# A helical minibinder against a Streptomyces DUF3558 protein

The surface covered by the binder, on a DUF3558 domain-containing protein from Streptomyces, combined an acidic strand and loop with a patch of tryptophans bordered by charged side chains. The 70-residue binder laid two helices across it.

Target sequence: MKISGGYRVAILFLATLISVTGCGTAKDEREHREYTVPESLCSMDLDAEMIEPFLPPGKEIDQTEETDRIDWFCRVSVDDKSVFMLTWEWWEPNWSAERFAVRQAYATPDRKSADGSYVHSKEDAVAVVRCTERGEKWDIFLTARVRNGGIPNADAMEKFIVAYRDDFLKSDPCADMR

Starting binder: LKLDPKVLKQYKRMVNKIANLKKELAAAEAAAKKEGTKESKENADFVKRHLMIAQKFFGYFLEDQEAANQ

Predicted complex (target, then binder):
Amino acid sequence: MKISGGYRVAILFLATLISVTGCGTAKDEREHREYTVPESLCSMDLDAEMIEPFLPPGKEIDQTEETDRIDWFCRVSVDDKSVFMLTWEWWEPNWSAERFAVRQAYATPDRKSADGSYVHSKEDAVAVVRCTERGEKWDIFLTARVRNGGIPNADAMEKFIVAYRDDFLKSDPCADMR
Amino acid sequence: LKLDPKVLKQYKRMVNKIANLKKELAAAEAAAKKEGTKESKENADFVKRHLMIAQKFFGYFLEDQEAANQ
Repeated sequence: MKISGGYRVAILFLATLISVTGCGTAKDEREHREYTVPESLCSMDLDAEMIEPFLPPGKEIDQTEETDRIDWFCRVSVDDKSVFMLTWEWWEPNWSAERFAVRQAYATPDRKSADGSYVHSKEDAVAVVRCTERGEKWDIFLTARVRNGGIPNADAMEKFIVAYRDDFLKSDPCADMR
Repeated sequence: LKLDPKVLKQYKRMVNKIANLKKELAAAEAAAKKEGTKESKENADFVKRHLMIAQKFFGYFLEDQEAANQ
């Protein structure tokens, strides 16, 4: 580099950029998602509108699902960054949603449901489903997480974990212990 | 086992989880024996219970496959 300072040229472009009527041009106004919000979360029949508040601007959205009898996850990625993740997993009985959130999910929930069945923050939620089958007690923990450029939203997160739990319960998940 | 790719993937996933939990349990039990702390013993008990959970639901998976072949 023969010129050690490039600021002379940058200053001219900055001043030109700022002084033009470019602020608020229609083309740059929008918070842009160039991808279509999916209709479902992996194989779940949840309304995609439920996760829309968490989704950032970007070009491509993708979903990855892994499942077996022990646990499940659905990962939503925008431009190869995992922005939202949804799980369920079997667990030993008598953990609270808060304990699971702190100890296993590395979450810091700051709101609790009145009945203690879920906790949430703007970035995380955990719900618990209590199961008793064949004289045995096992619990299922459901988690939702916003990460990596996803948009935190506490009210949307509460609505989401309630909808997720309610949809999950429709499948009679405790019957899988039979 | 059947050659259904989805079933095979689930089978391998659970076998791998159980194998990892067995390794983790062995390490946790060795640590509990060496250290003797309440925390190390509780961790070993925790890993043991989670291995039992994985083995139970793997058993249910195997039952599912057997029933599907009826």

The structures and changes in binding described here were all computed, not measured. Each candidate was made by mutating the running best, initially the starting binder, and was compared with it.

## Helix 2 and its surroundings

Mutating His50 to Ile was predicted to make binding much weaker. The binder's histidine had rested against target Trp91, and without it no reliable complex was modelled. Isoleucine is branched and nonpolar, so the site may have needed a flat ring or a hydrogen-bonding group.

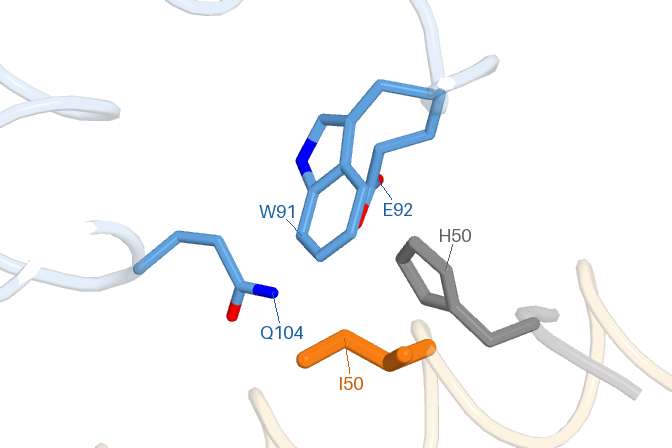
His50 to Ile near target Trp91, Glu92 and Gln104, with the old side chain gray, the new one orange and target residues blue. In every panel, a dashed line is a polar contact in that particular model; the text goes by what most predictions agree on, which may be fewer bonds.

With Glu39 changed to Asp, predicted binding was far weaker than for the running best. The binder's position became uncertain, although this helix 2 glutamate had made no steady contact with the target. The contacts did not explain the result.

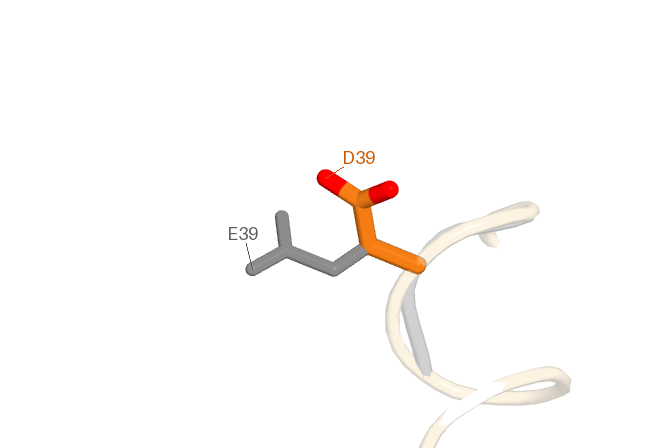
Glu39 to Asp, laid onto the earlier design's pose, with no target residue close enough to draw.

## The acidic stretch and the tryptophan patch

Changing Arg13 to Asn severely undermined the modelled interaction. From helix 1, the arginine had lain along target Glu66, Thr67 and Asp68, forming salt bridges with Asp68 and Asp71. Short, neutral asparagine offered neither its reach nor its charge, which probably explained why no convincing complex emerged.

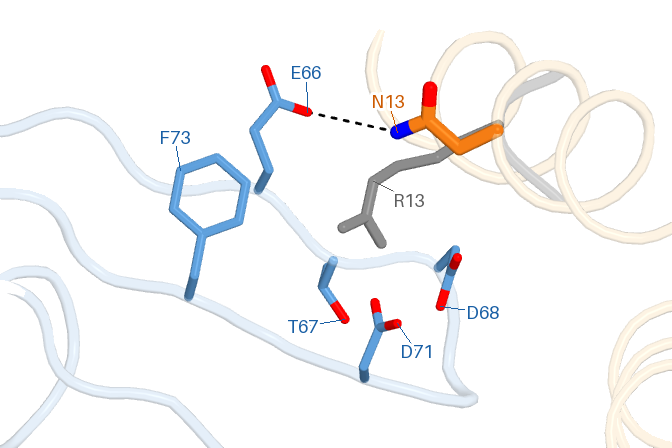
Arg13 to Asn beside target Glu66, Thr67, Asp68, Asp71 and Phe73.

Combining Asn20 to Glu, His50 to Arg, Phe57 to Leu and Tyr60 to Arg was expected to weaken binding greatly. The binder's Asn20 had no steady partner, but its His50 had touched target Trp91, its Phe57 target Arg69, Ile70 and Trp90, and its Tyr60 target Arg69, Met177 and Arg178. Losing these rings may have left the binder unable to settle, though no single mutation could be blamed.

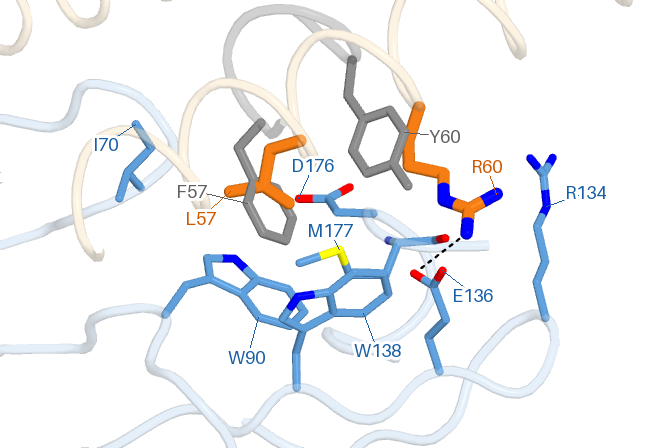
Tyr60 to Arg and Phe57 to Leu among target Ile70, Trp90, Arg134, Glu136, Trp138, Asp176 and Met177.

With Gln10 mutated to Glu, computed binding fell far below that of the running best. The helix 1 glutamine had leaned against target Asp68, and the candidate could not be placed reliably. Glutamate has nearly the same shape, so repulsion from the target's acidic loop was a plausible cause.

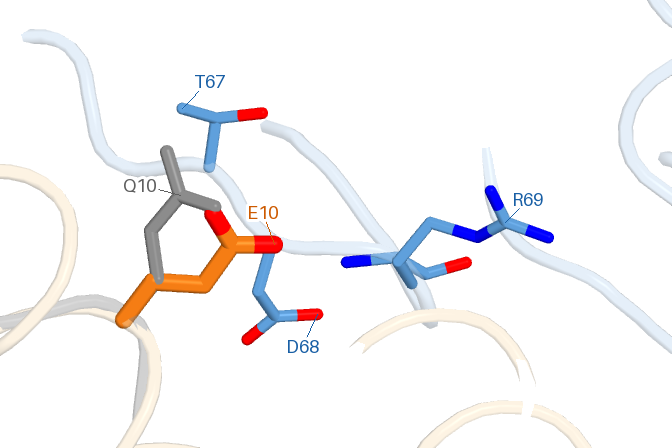
Gln10 to Glu, laid onto the earlier design's pose, near target Thr67, Asp68 and Arg69.

Mutating Ile53 to Val greatly reinforced the predicted interaction, and this candidate became the running best. On helix 2, valine kept isoleucine's contacts with target Trp90, Trp91 and Trp138 but no longer touched Glu92. On helix 1, Arg13 gained a salt bridge to target Glu66 as Lys9 lost its own, while Met14 reached target Arg69 and Lys17 reached target Ile70. Removing one carbon may have let both helices seat better.

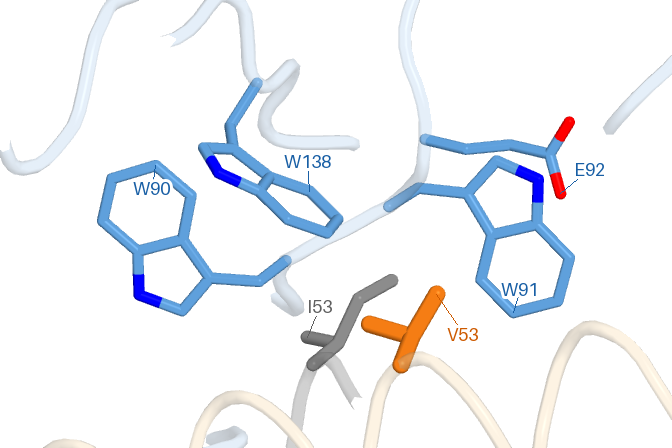
Ile53 to Val against target Trp90, Trp91, Glu92 and Trp138.

Introducing Gln10 to Asp, Glu42 to Gln, Lys56 to Arg and Phe61 to Leu together was predicted to make binding weaker. The binder's Arg56 kept its contact with target Trp138 and added a salt bridge to Glu136. However, Asp10 left target Asp68 and only grazed Arg69, Gln42 lost a faint contact with target Arg103, and Leu61 no longer held target Arg69. The binder's Arg13 also lost its bridges to target Glu66 and Asp68. These losses apparently outweighed the gains, but the mutations' effects could not be separated.

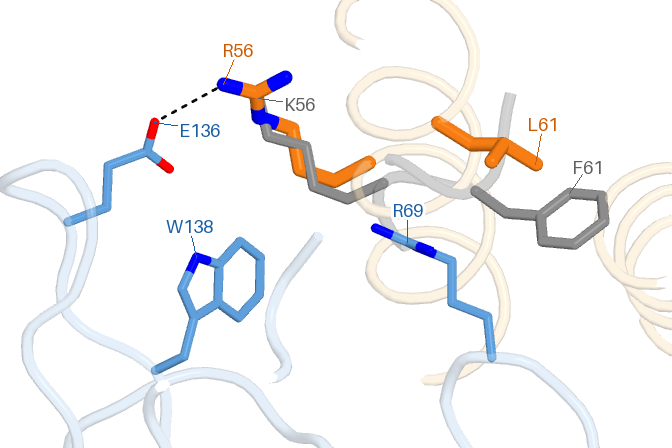
Lys56 to Arg and Phe61 to Leu with target Arg69, Glu136 and Trp138.

With Lys17 replaced by His, binding was predicted to be much weaker than for the running best. The lysine had bridged target Asp68 and Asp71 while touching Ile70. Histidine, shorter and mostly uncharged, probably could not do the same, and the model gave no dependable arrangement.

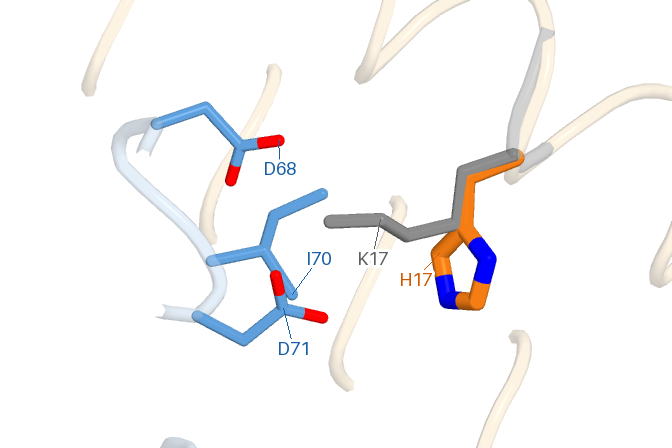
Lys17 to His, laid onto the earlier design's pose, beside target Asp68, Ile70 and Asp71.

## The rim around target Arg69

Changing Glu63 to Arg undermined the computed interaction. Near the end of helix 2, the glutamate had formed a salt bridge with target Arg134. Arginine instead hydrogen-bonded to the backbone of target Arg178 and brought its positive charge close to target Arg69, likely trading attraction for repulsion.

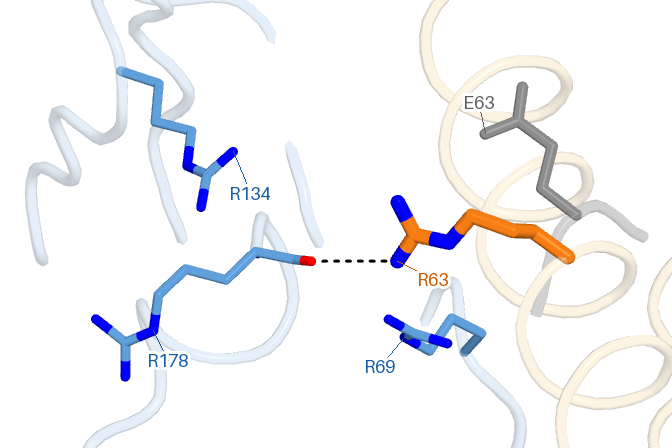
Glu63 to Arg among target Arg69, Arg134 and Arg178.

Mutating Phe61 to Glu was expected to weaken binding. The glutamate preserved the ring's contact with target Arg69 and even added a salt bridge. Yet the binder's Gln10 lost touch with target Asp68, and its Arg13 with target Glu66. An exposed ion pair may have been poor compensation for disturbing helix 1.

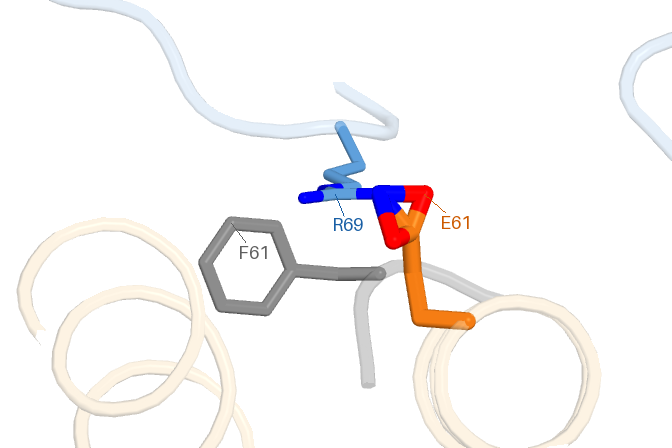
Phe61 to Glu beside target Arg69.

## Contacts along both helices

With Arg13 changed to Met, modelled binding was far weaker than for the running best. The arginine's salt bridges had reached target Glu66, Asp68 and Asp71, and no credible complex formed without it. Methionine is long but neutral, so this result and the earlier asparagine suggested that charge mattered here.

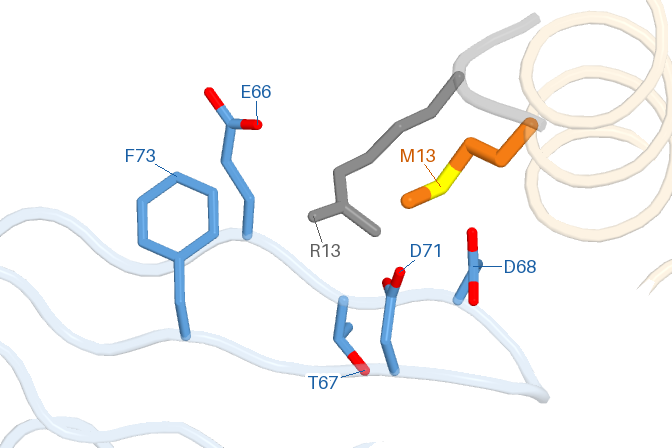
Arg13 to Met beside target Glu66, Thr67, Asp68, Asp71 and Phe73.

Together, Gln10 to Glu, Lys17 to His, Phe46 to Leu and Val53 to Met severely undermined the predicted interaction, leaving the binder's placement unresolved. The first two had each been damaging alone. The binder's Phe46 had touched target Trp91, Trp95, Arg103 and Gln104, and its Val53 the tryptophan patch, but their replacements could not be judged in this company.

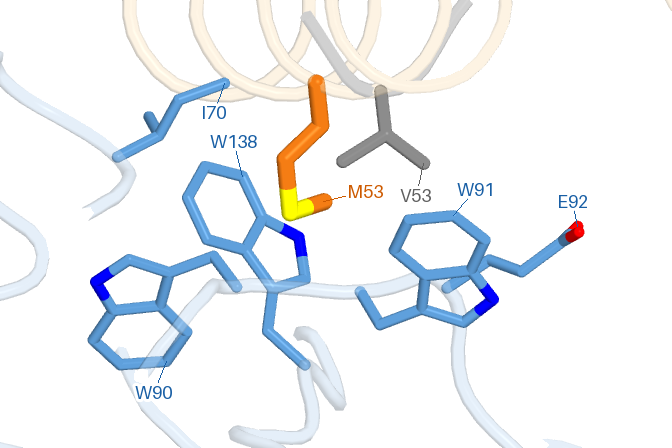
Val53 to Met among target Ile70, Trp90, Trp91, Glu92 and Trp138.

Mutating Lys17 to Arg was predicted to make binding weaker. Arginine retained the bridges to target Asp68 and Asp71 and the contact with Ile70. Elsewhere, the binder's Lys9 took over target Glu66 from Arg13, its Phe46 lost target Gln104, and its Val53 lost target Trp91. The bulkier charged tip may have nudged the binder out of place.

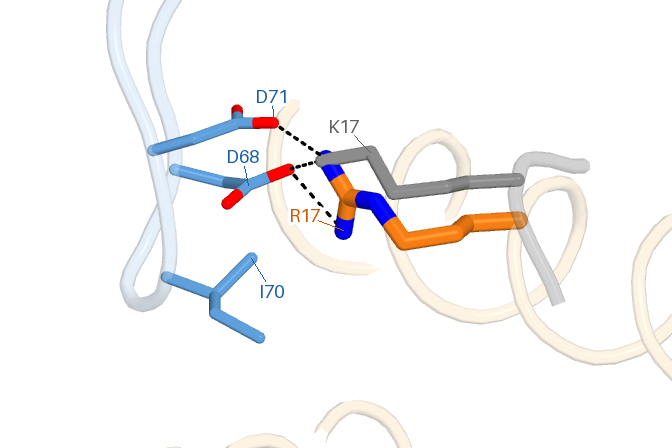
Lys17 to Arg beside target Asp68, Ile70 and Asp71.

With Lys56 mutated to Met, expected binding dropped far below that of the running best, and no well-defined complex appeared. The lysine had lain against target Trp138, and in the starting design had also bridged target Glu136. Methionine has a similar length, so the missing positive charge may have been responsible.

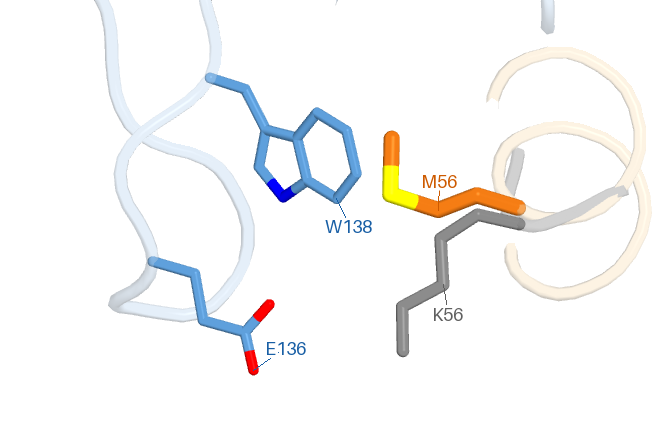
Lys56 to Met, laid onto the earlier design's pose, near target Glu136 and Trp138.

The combination of Val7 to Leu, Glu39 to Asp, Lys41 to Leu and Phe46 to Val reinforced the predicted interaction and became the running best. Binder positions 7 and 41 had no steady target contact before or after. The binder's Asp39 kept a salt bridge to target Arg103 that Glu39 had acquired since the start, and its Val46 kept target Trp95 and Arg103 while releasing Trp91 and Gln104. The binder's His50 now hydrogen-bonded to that Gln104, perhaps using the space vacated by the ring, and its Glu42 settled against target Arg103. No mutation could be credited alone, and Asp39, damaging in the starting design, evidently depended on context.

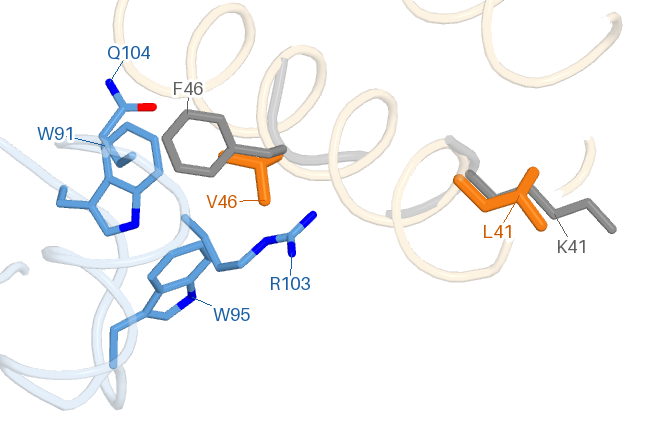
Phe46 to Val and Lys41 to Leu, with target Trp91, Trp95, Arg103 and Gln104.

## What the target wanted from a binder

The best design overall carried Val7 to Leu, Glu39 to Asp, Lys41 to Leu, Phe46 to Val and Ile53 to Val. Its modelled interface was confident, and it was predicted to bind far better than the start.

Final binder: LKLDPKLLKQYKRMVNKIANLKKELAAAEAAAKKEGTKDSLENADVVKRHLMVAQKFFGYFLEDQEAANQ

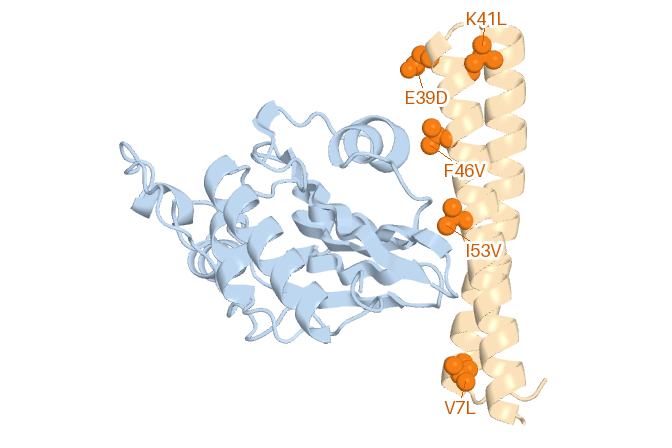
The final complex, with the target pale blue, the binder pale orange and side chains that differ from the start as orange spheres.

Facing target Glu66, Asp68 and Asp71, the predictions favored long, positive side chains, specifically Arg13 and Lys17 of the binder, with neutral Gln10 alongside. Against the target's tryptophans they favored the binder's compact Val53, flanked by His50 and Lys56. Binder Val46, Phe57 and Tyr60 extended this contact surface, though none was tested alone. At the target's basic rim, binder Phe61 and Glu63 were preferred, while Asp39, Glu42 and Asp64 supplied further salt bridges.

The predictions argued against neutral residues at binder positions 13, 17 and 56, an acid at 10, isoleucine at 50 and a positive charge at 63. They also disfavored arginine at 17 and glutamate at 61, where good local pairing came with lost contacts elsewhere.